Side-chain swaps in an antibody Fv modelled against a SnoaL-like domain protein

The target is a SnoaL-like domain protein from Bacteroidota, and the sequence used may be a single domain of it.

Target sequence: MNTTMTSKDAVAGFFSAFGSGDFEGVLNAFDDNVKIVAVREGALQEGSLYGTYEGREGLQAFLSGMGSEFNTQAFDVANVMGEGNVAFANGSFTHEIKKTGKLFSSDWALMCVVENGKIKEYHFFEDSQSYTEANQ

Starting Fv, heavy and light variable domains: VH: EVQLLESGGGLVQPGGSLRLSCAASGFYVLNQPMGWVRQAPGKGLEWVSSIIGKEGTTYYADSVKGRFTISRDNSKNTLYLQMNSLRAEDTAVYYCAKQAIKDDTFFIDYWGQGTLVTVSS VL: DIQMTQSPSSLSASVGDRVTITCRASQYIDSALNWYQQKPGKAPKLLIYSASRLQSGVPSRFSGSGSGTDFTLTISSLQPEDFATYYCQQGYEKPLTFGQGTKVEIK

Modelled complex:
């Protein structure tokens, strides 16, 4: 157990890797058995990124899906906070939706559960109406 | 706090080359649209180039296409402008620009102090 | 390309005056119009984005209005530190384009 790494530090480290283009650092921020919820829990549906992704395969599918559907234009991290093994973050983004060419902008929030310095649970929240509209 | 520090300006002969650098802090250059805006002595502002998105799509003003190349080094959090085949009309102060997108509007929310490029024969 | 035309190109005013600067786009740009202030020897500074949104830290005497093609920057009561050159800029499409500037001078 890494007793010097807080849940806040683990999530901040993820955003640092994300923001510096450190793909290995992004992958290494997650536990091997991570559960990722993109907005809604449930089975992945064709044409949508929303759903539950599990384990290393799920993590790679989540990252691949984002890269195939979005060309992120701006991504802002406003706050990262943590208490115990739970961390929250918020911010805003603008993605270009590759299939439509439309911009999808949203505020976002992230809840993570961190264990042994790794993100074990990851739930990302955004404006799902705007996502749907930008994909039409 | 956002800071942008340009360097690499100077005196150069027509046809020469310079590389401008912009060291950024307080944000990640990969996460924001970044660009260059120039101002010739006594003149107004002219957009030069932008690099936008995680895939790094580049855009150039017609006056610099084929001669200037914008790039970034995400691990050093640094933006670059490679300027080749310089001409007298390229003489200007070059500003590093952090851009933002709100309400489907692109704007520049932070500017560097500028670095002077003088092209003279 | 979208051309931006500012009016007037210069003006003289006294401290306390109400100052109005206009900016016209050559085509529809919705509310995608931004205003910058530049003092001699300094970098520009953002004042207003999206036509009317005041940037953090900018005094409330600055305001912006307009949509479509016609936009206005207003300084309600001019202060000594407001003598500068002001630029509008459209952020609707690339290439991003600026107005030619409006110089505000002491009368």

The site combines a helical stretch from Phe15 to Ser20, a strand from Phe70 to Asp76, and nearby residues including Thr94, Glu96, Lys98, Leu103 and Ser105. Antibody residues are labelled heavy or light and numbered sequentially along each chain; residues without a chain label belong to the target. All structures are models, and every effect on binding is computed from them rather than measured.

Design 1. Three heavy-chain swaps are combined: leucine 30 to isoleucine, asparagine 31 to arginine and isoleucine 101 to tyrosine. Heavy Leu30 rests on Gly19, heavy Asn31 lies against Phe75 and shares a backbone hydrogen bond with it, and heavy Ile101 meets Gln73 and Thr94. Predicted affinity falls sharply relative to the starting design, which is retained. The complex cannot be modelled reliably. The larger arginine and tyrosine may crowd the interface, but no single swap can be blamed.

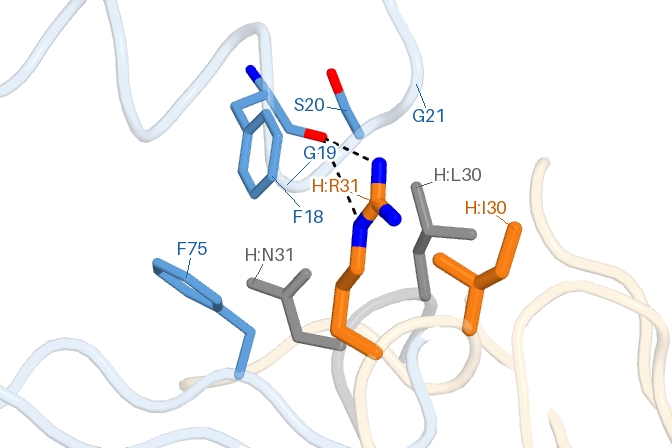
Heavy Asn31 to arginine and Leu30 to isoleucine near Gly19 and Phe75, with old side chains in gray, new ones in orange and target residues in blue. Each close-up shows one of several predicted models, with close polar atoms joined by dashes; only those that persist from model to model count as bonds in the text.

Design 2. The heavy chain changes leucine 30 to tryptophan, glycine 53 to arginine and aspartate 104 to glycine. Heavy Leu30 contacts Gly19, while heavy Gly53 grazes Asn71 to Gln73 and heavy Asp104 grazes Leu103. The set is predicted to be strongly deleterious and is dropped. No dependable binding mode emerges. One possibility is that arginine lacks room where glycine sat close to the strand.

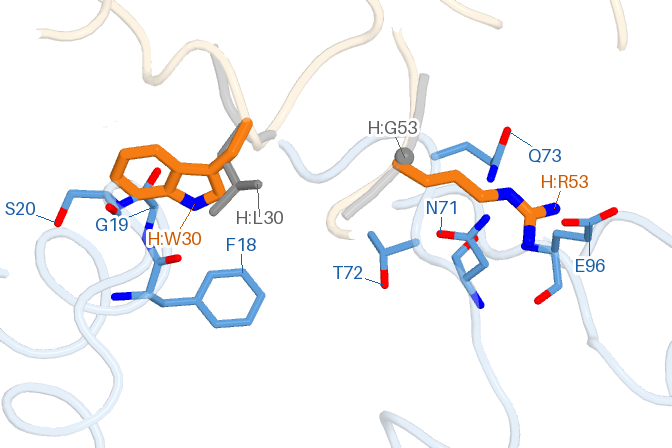
Heavy Gly53 to arginine and Leu30 to tryptophan, overlaid on the earlier pose near Gly19 and Asn71 to Gln73.

Design 3. Heavy glutamate 55 is swapped to tryptophan. The glutamate lies against Asn71, hydrogen bonds to it through the backbone, and forms a salt bridge with Lys98. This swap alone is predicted to weaken binding greatly, so glutamate stays. The pose becomes uncertain, plausibly because a bulky, neutral ring cannot pair with Lys98 and fits poorly beside Asn71.

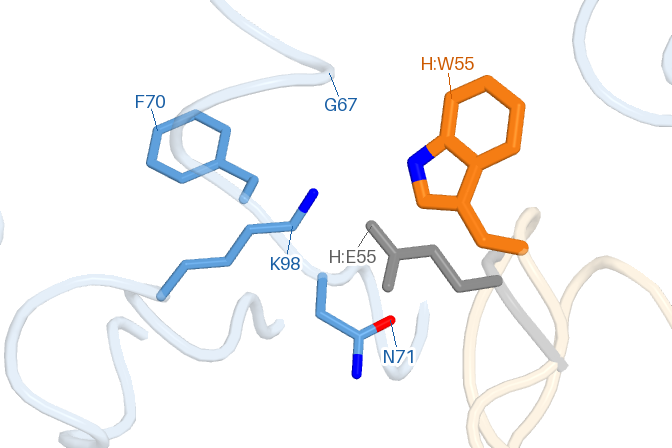
Heavy Glu55 to tryptophan near Asn71 and Lys98.

Design 4. Light proline 95, which has no persistent contact with the target, changes to threonine. Predicted affinity rises, and this becomes the best design so far. Threonine also stays clear of the target, but neighbouring light Lys94 gains a salt bridge with Glu96, and heavy Ile101 now reaches Ala74. Removing the proline's backbone constraint may let light CDR3 present its lysine better.

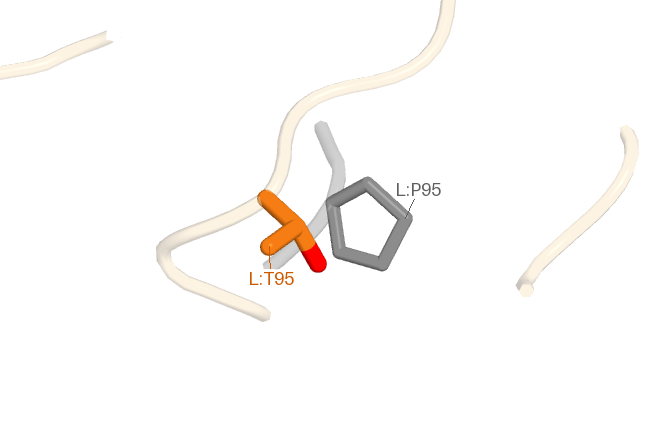
Light Pro95 to threonine, with no target residue near enough to be drawn.

Design 5. With light Thr95 in place, the heavy chain takes tyrosine 28 to histidine, asparagine 31 to glutamine and isoleucine 52 to lysine. Heavy Tyr28 covers Ser16 and Gly19 and hydrogen bonds to Ser16, heavy Asn31 pairs with Phe75, and heavy Ile52 leans on Gln73. The combination is predicted to be neutral and is not kept. Histidine preserves the packing without the hydrogen bond, glutamine adds contact with Gly19, and lysine scarcely reaches Gln73. Heavy Lys54 loses its packing against Phe18 and Thr72, as does heavy Ile101 against Ala74. Gains and losses may cancel.

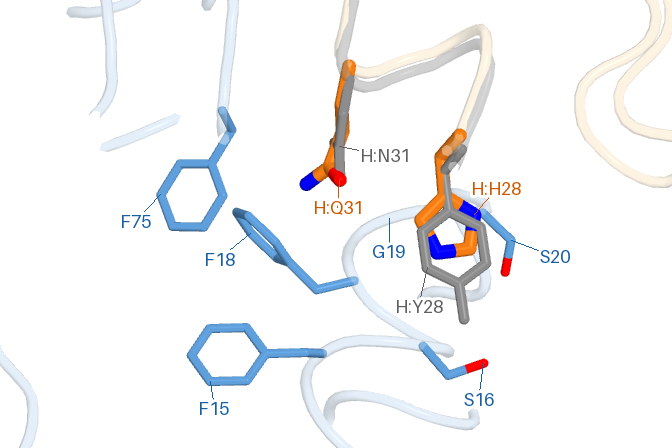
Heavy Asn31 to glutamine and Tyr28 to histidine near Ser16, Gly19 and Phe75.

Design 6. The heavy-chain swaps are glutamine 32 to glycine, glycine 53 to asparagine and threonine 57 to asparagine. Heavy Gln32 hydrogen bonds to Asp76 and the Phe75 backbone; heavy Gly53 skims Asn71 to Gln73, and heavy Thr57 skims Asn71. Binding is predicted to be far weaker, and Design 4 stands. The models yield no trustworthy pose. As in Design 2, heavy Gly53 acquires a side chain, which suggests limited space there, although neither design isolates that change.

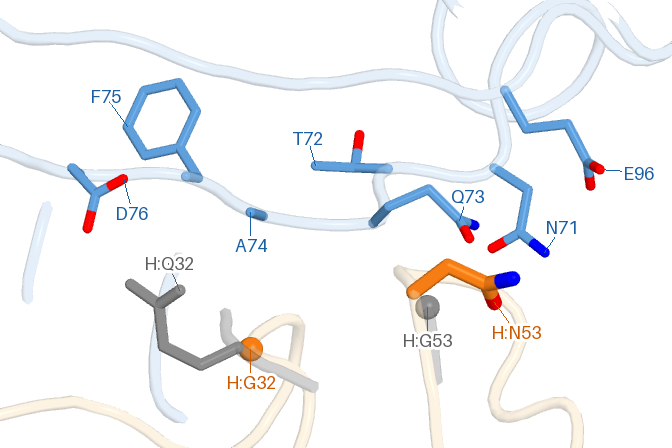
Heavy Gln32 to glycine and Gly53 to asparagine, overlaid on the earlier pose beside Asn71 to Asp76.

Design 7. Heavy aspartate 104, in marginal contact with Leu103 and Ser105, is swapped to lysine. Predicted affinity is essentially unchanged, and aspartate is retained. The lysine settles against Leu103. Tolerance of a charge reversal suggests that charge matters little at this position.

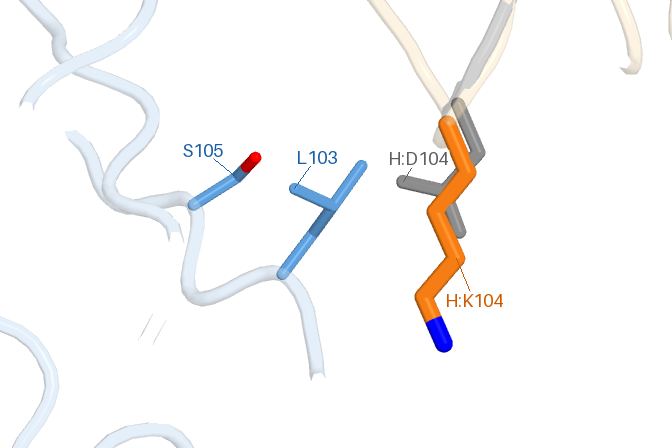
Heavy Asp104 to lysine near Leu103 and Ser105.

Design 8. Heavy tyrosine 28 changes to threonine, replacing the residue that spans Ser16 and Gly19 and hydrogen bonds to Ser16. The swap is predicted to weaken binding and is discarded. Threonine reaches only Gly19. Since histidine also lost the hydrogen bond in the neutral Design 5, coverage of the helix by a ring probably matters more than that bond.

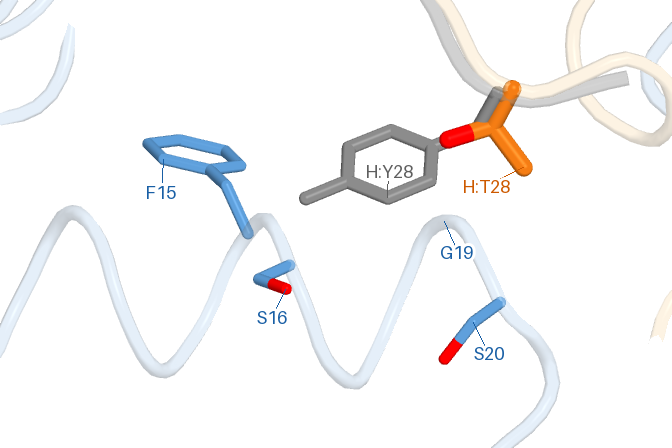
Heavy Tyr28 to threonine near Ser16 and Gly19.

Design 9. Heavy leucine 30, which sits over Gly19, is swapped to glutamine. Predicted affinity falls, so leucine remains. The glutamine and heavy Asn31 both hydrogen bond to the Gly19 backbone, heavy Asp104 bonds to Ser105, and heavy Tyr28 shifts from Ser16 to Ser20. Packing is lost between heavy Asn31 and Phe75, and between heavy Lys54 and Phe18. The new polar bonds apparently do not repay the lost nonpolar contact.

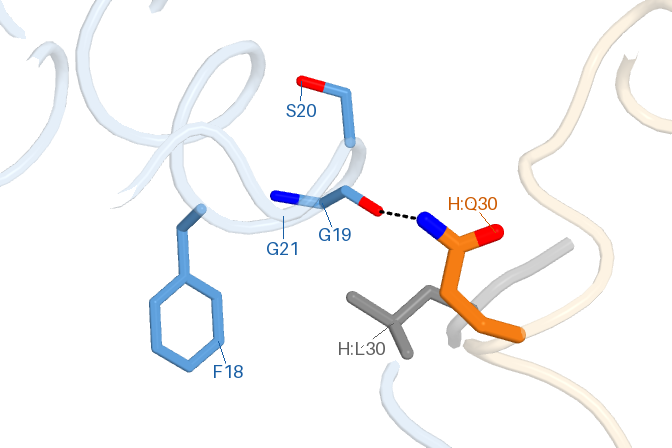
Heavy Leu30 to glutamine beside Phe18 to Gly21.

Design 10. Heavy asparagine 31 changes to leucine. The asparagine touches Phe75, and their backbones are hydrogen bonded. This is predicted to strengthen binding, and it replaces Design 4 as the best design so far. Leucine keeps the backbone bond and contacts Phe18, Gly19 and Phe75, while heavy Lys54 loses contact with Phe18. An aliphatic side chain probably suits this aromatic patch between helix and strand better than a polar amide.

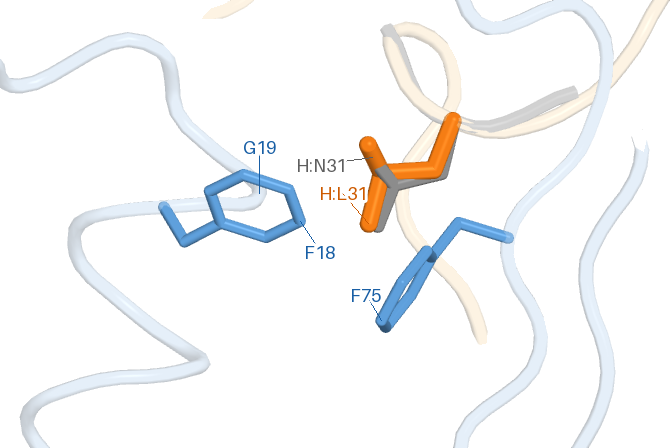
Heavy Asn31 to leucine among Phe18, Gly19 and Phe75.

Design 11. Heavy aspartate 104 to lysine is tested again, now alongside heavy Leu31, where the aspartate rests against Leu103. The predicted effect is neutral, and the swap is not adopted. Lysine makes the same contact, again suggesting indifference to charge.

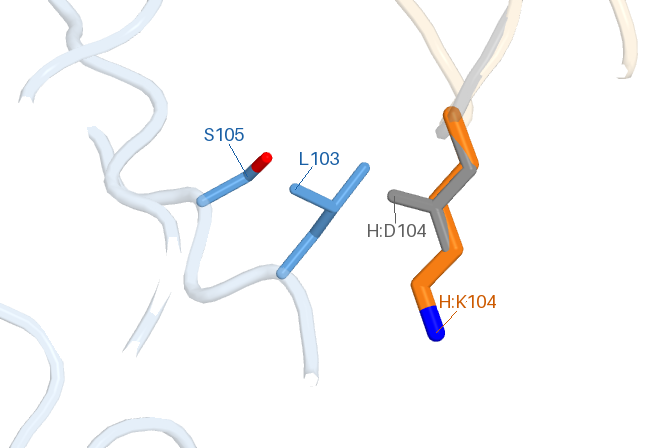
Heavy Asp104 to lysine beside Leu103 and Ser105.

Design 12. The heavy chain receives leucine 31 to phenylalanine, glutamine 32 to glutamate and aspartate 104 to tyrosine. Heavy Leu31 meets Phe18, Gly19 and Phe75, heavy Gln32 bonds to Asp76 and the Phe75 backbone, and heavy Asp104 touches Leu103. Predicted affinity drops steeply, leaving Design 10 in place. Phenylalanine keeps the leucine's contacts and tyrosine meets Leu103 and Ser105, but glutamate loses the glutamine's hydrogen bonds and brings a negative charge close to Asp76. Elsewhere, heavy Lys102 gains a hydrogen bond to Ser92 and heavy Lys54 loses packing against Thr72. Repulsion is a likely contributor, though either added ring could share the blame.

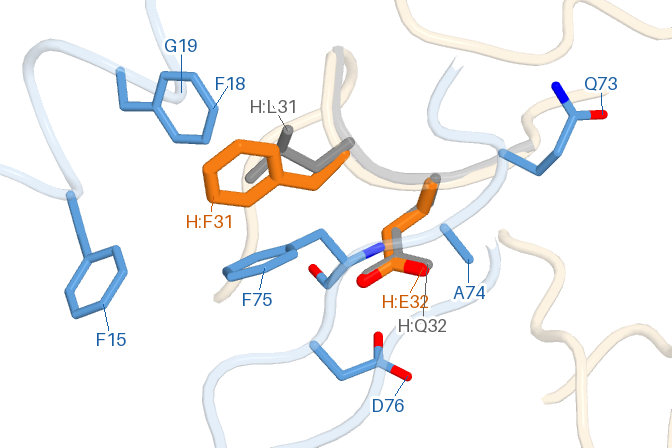
Heavy Leu31 to phenylalanine and Gln32 to glutamate near Phe18, Phe75 and Asp76.

Design 13. Heavy lysine 54 to leucine is combined with heavy phenylalanine 107 to leucine and light alanine 32 to lysine. Heavy Lys54 lies against Thr72 and shares a backbone hydrogen bond with it; the other two make no lasting target contact. The set is predicted to be beneficial, giving a new best design so far. Heavy Leu54 keeps the Thr72 interactions and adds Phe18, and heavy Asp104 gains a hydrogen bond to Ser105. The other new side chains remain off the target. Better nonpolar cover of Phe18 is a plausible reason, but the swaps are not tested separately.

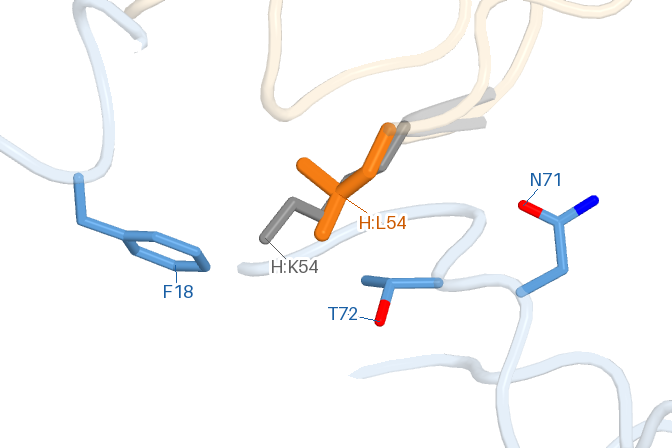
Heavy Lys54 to leucine near Phe18, Asn71 and Thr72.

Design 14. Heavy aspartate 104, now touching Leu103 and hydrogen bonded to Ser105, is swapped to tryptophan. The change is predicted to be severely deleterious and is rejected. No stable placement is found for the complex. Given that flexible lysine was tolerated earlier, rigid bulk is the likelier problem, perhaps compounded by loss of the Ser105 bond.

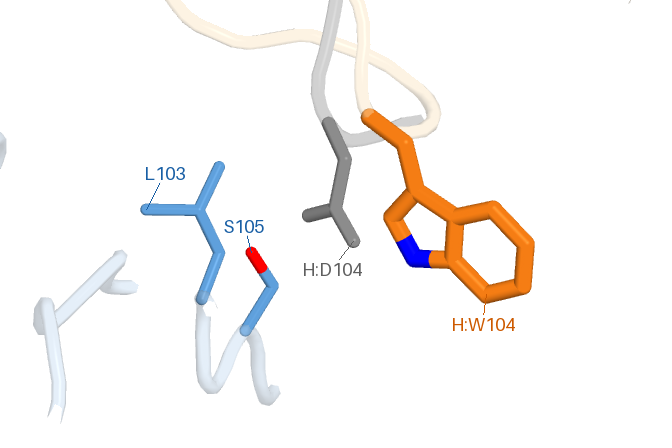
Heavy Asp104 to tryptophan, overlaid on the earlier pose near Leu103 and Ser105.

Design 15. Heavy glutamine 32, hydrogen bonded to Asp76 and the Phe75 backbone, changes to asparagine. Predicted affinity holds about level, and glutamine is kept. The shorter amide loses these bonds and only brushes Gln73. They therefore seem dispensable, which suggests that their loss alone does not explain Designs 6 and 12.

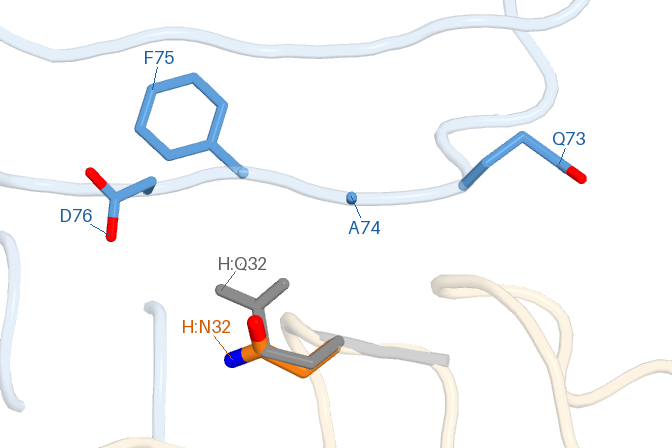
Heavy Gln32 to asparagine beside Gln73 to Asp76.

The best design overall is Design 13, which carries heavy Leu31, Leu54 and Leu107 with light Lys32 and Thr95. It is predicted to bind far more strongly than the starting design, and its interface is modelled with confidence.

Final sequence: VH: EVQLLESGGGLVQPGGSLRLSCAASGFYVLLQPMGWVRQAPGKGLEWVSSIIGLEGTTYYADSVKGRFTISRDNSKNTLYLQMNSLRAEDTAVYYCAKQAIKDDTFLIDYWGQGTLVTVSS VL: DIQMTQSPSSLSASVGDRVTITCRASQYIDSKLNWYQQKPGKAPKLLIYSASRLQSGVPSRFSGSGSGTDFTLTISSLQPEDFATYYCQQGYEKTLTFGQGTKVEIK

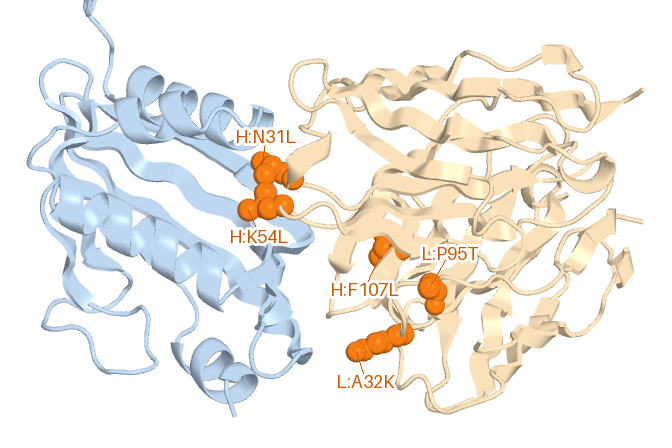
The final complex, with the target in pale blue, the binder in pale orange and side chains that differ from the start as orange spheres.

For this target, the predictions favor nonpolar cover of Phe18, Gly19 and Phe75. Leucine suits heavy positions 30 and 31, and probably 54, with a ring at heavy 28 spanning Ser16 and Gly19. Backbone hydrogen bonds from heavy 31 to Phe75 and heavy 54 to Thr72 hold the strand, while heavy Ile52 and Ile101 lie against Gln73. The models also favor complementary charges, heavy Glu55 opposite Lys98 and light Lys94 opposite Glu96, the latter appearing once light Pro95 becomes threonine. Heavy 32 accepts either neutral amide, and heavy 104 accepts aspartate or lysine.

The predictions disfavor tryptophan at heavy 55 or 104, threonine at heavy 28 and glutamine at heavy 30. On evidence from combined swaps only, they also argue against a side chain at heavy 53 and a negative charge facing Asp76.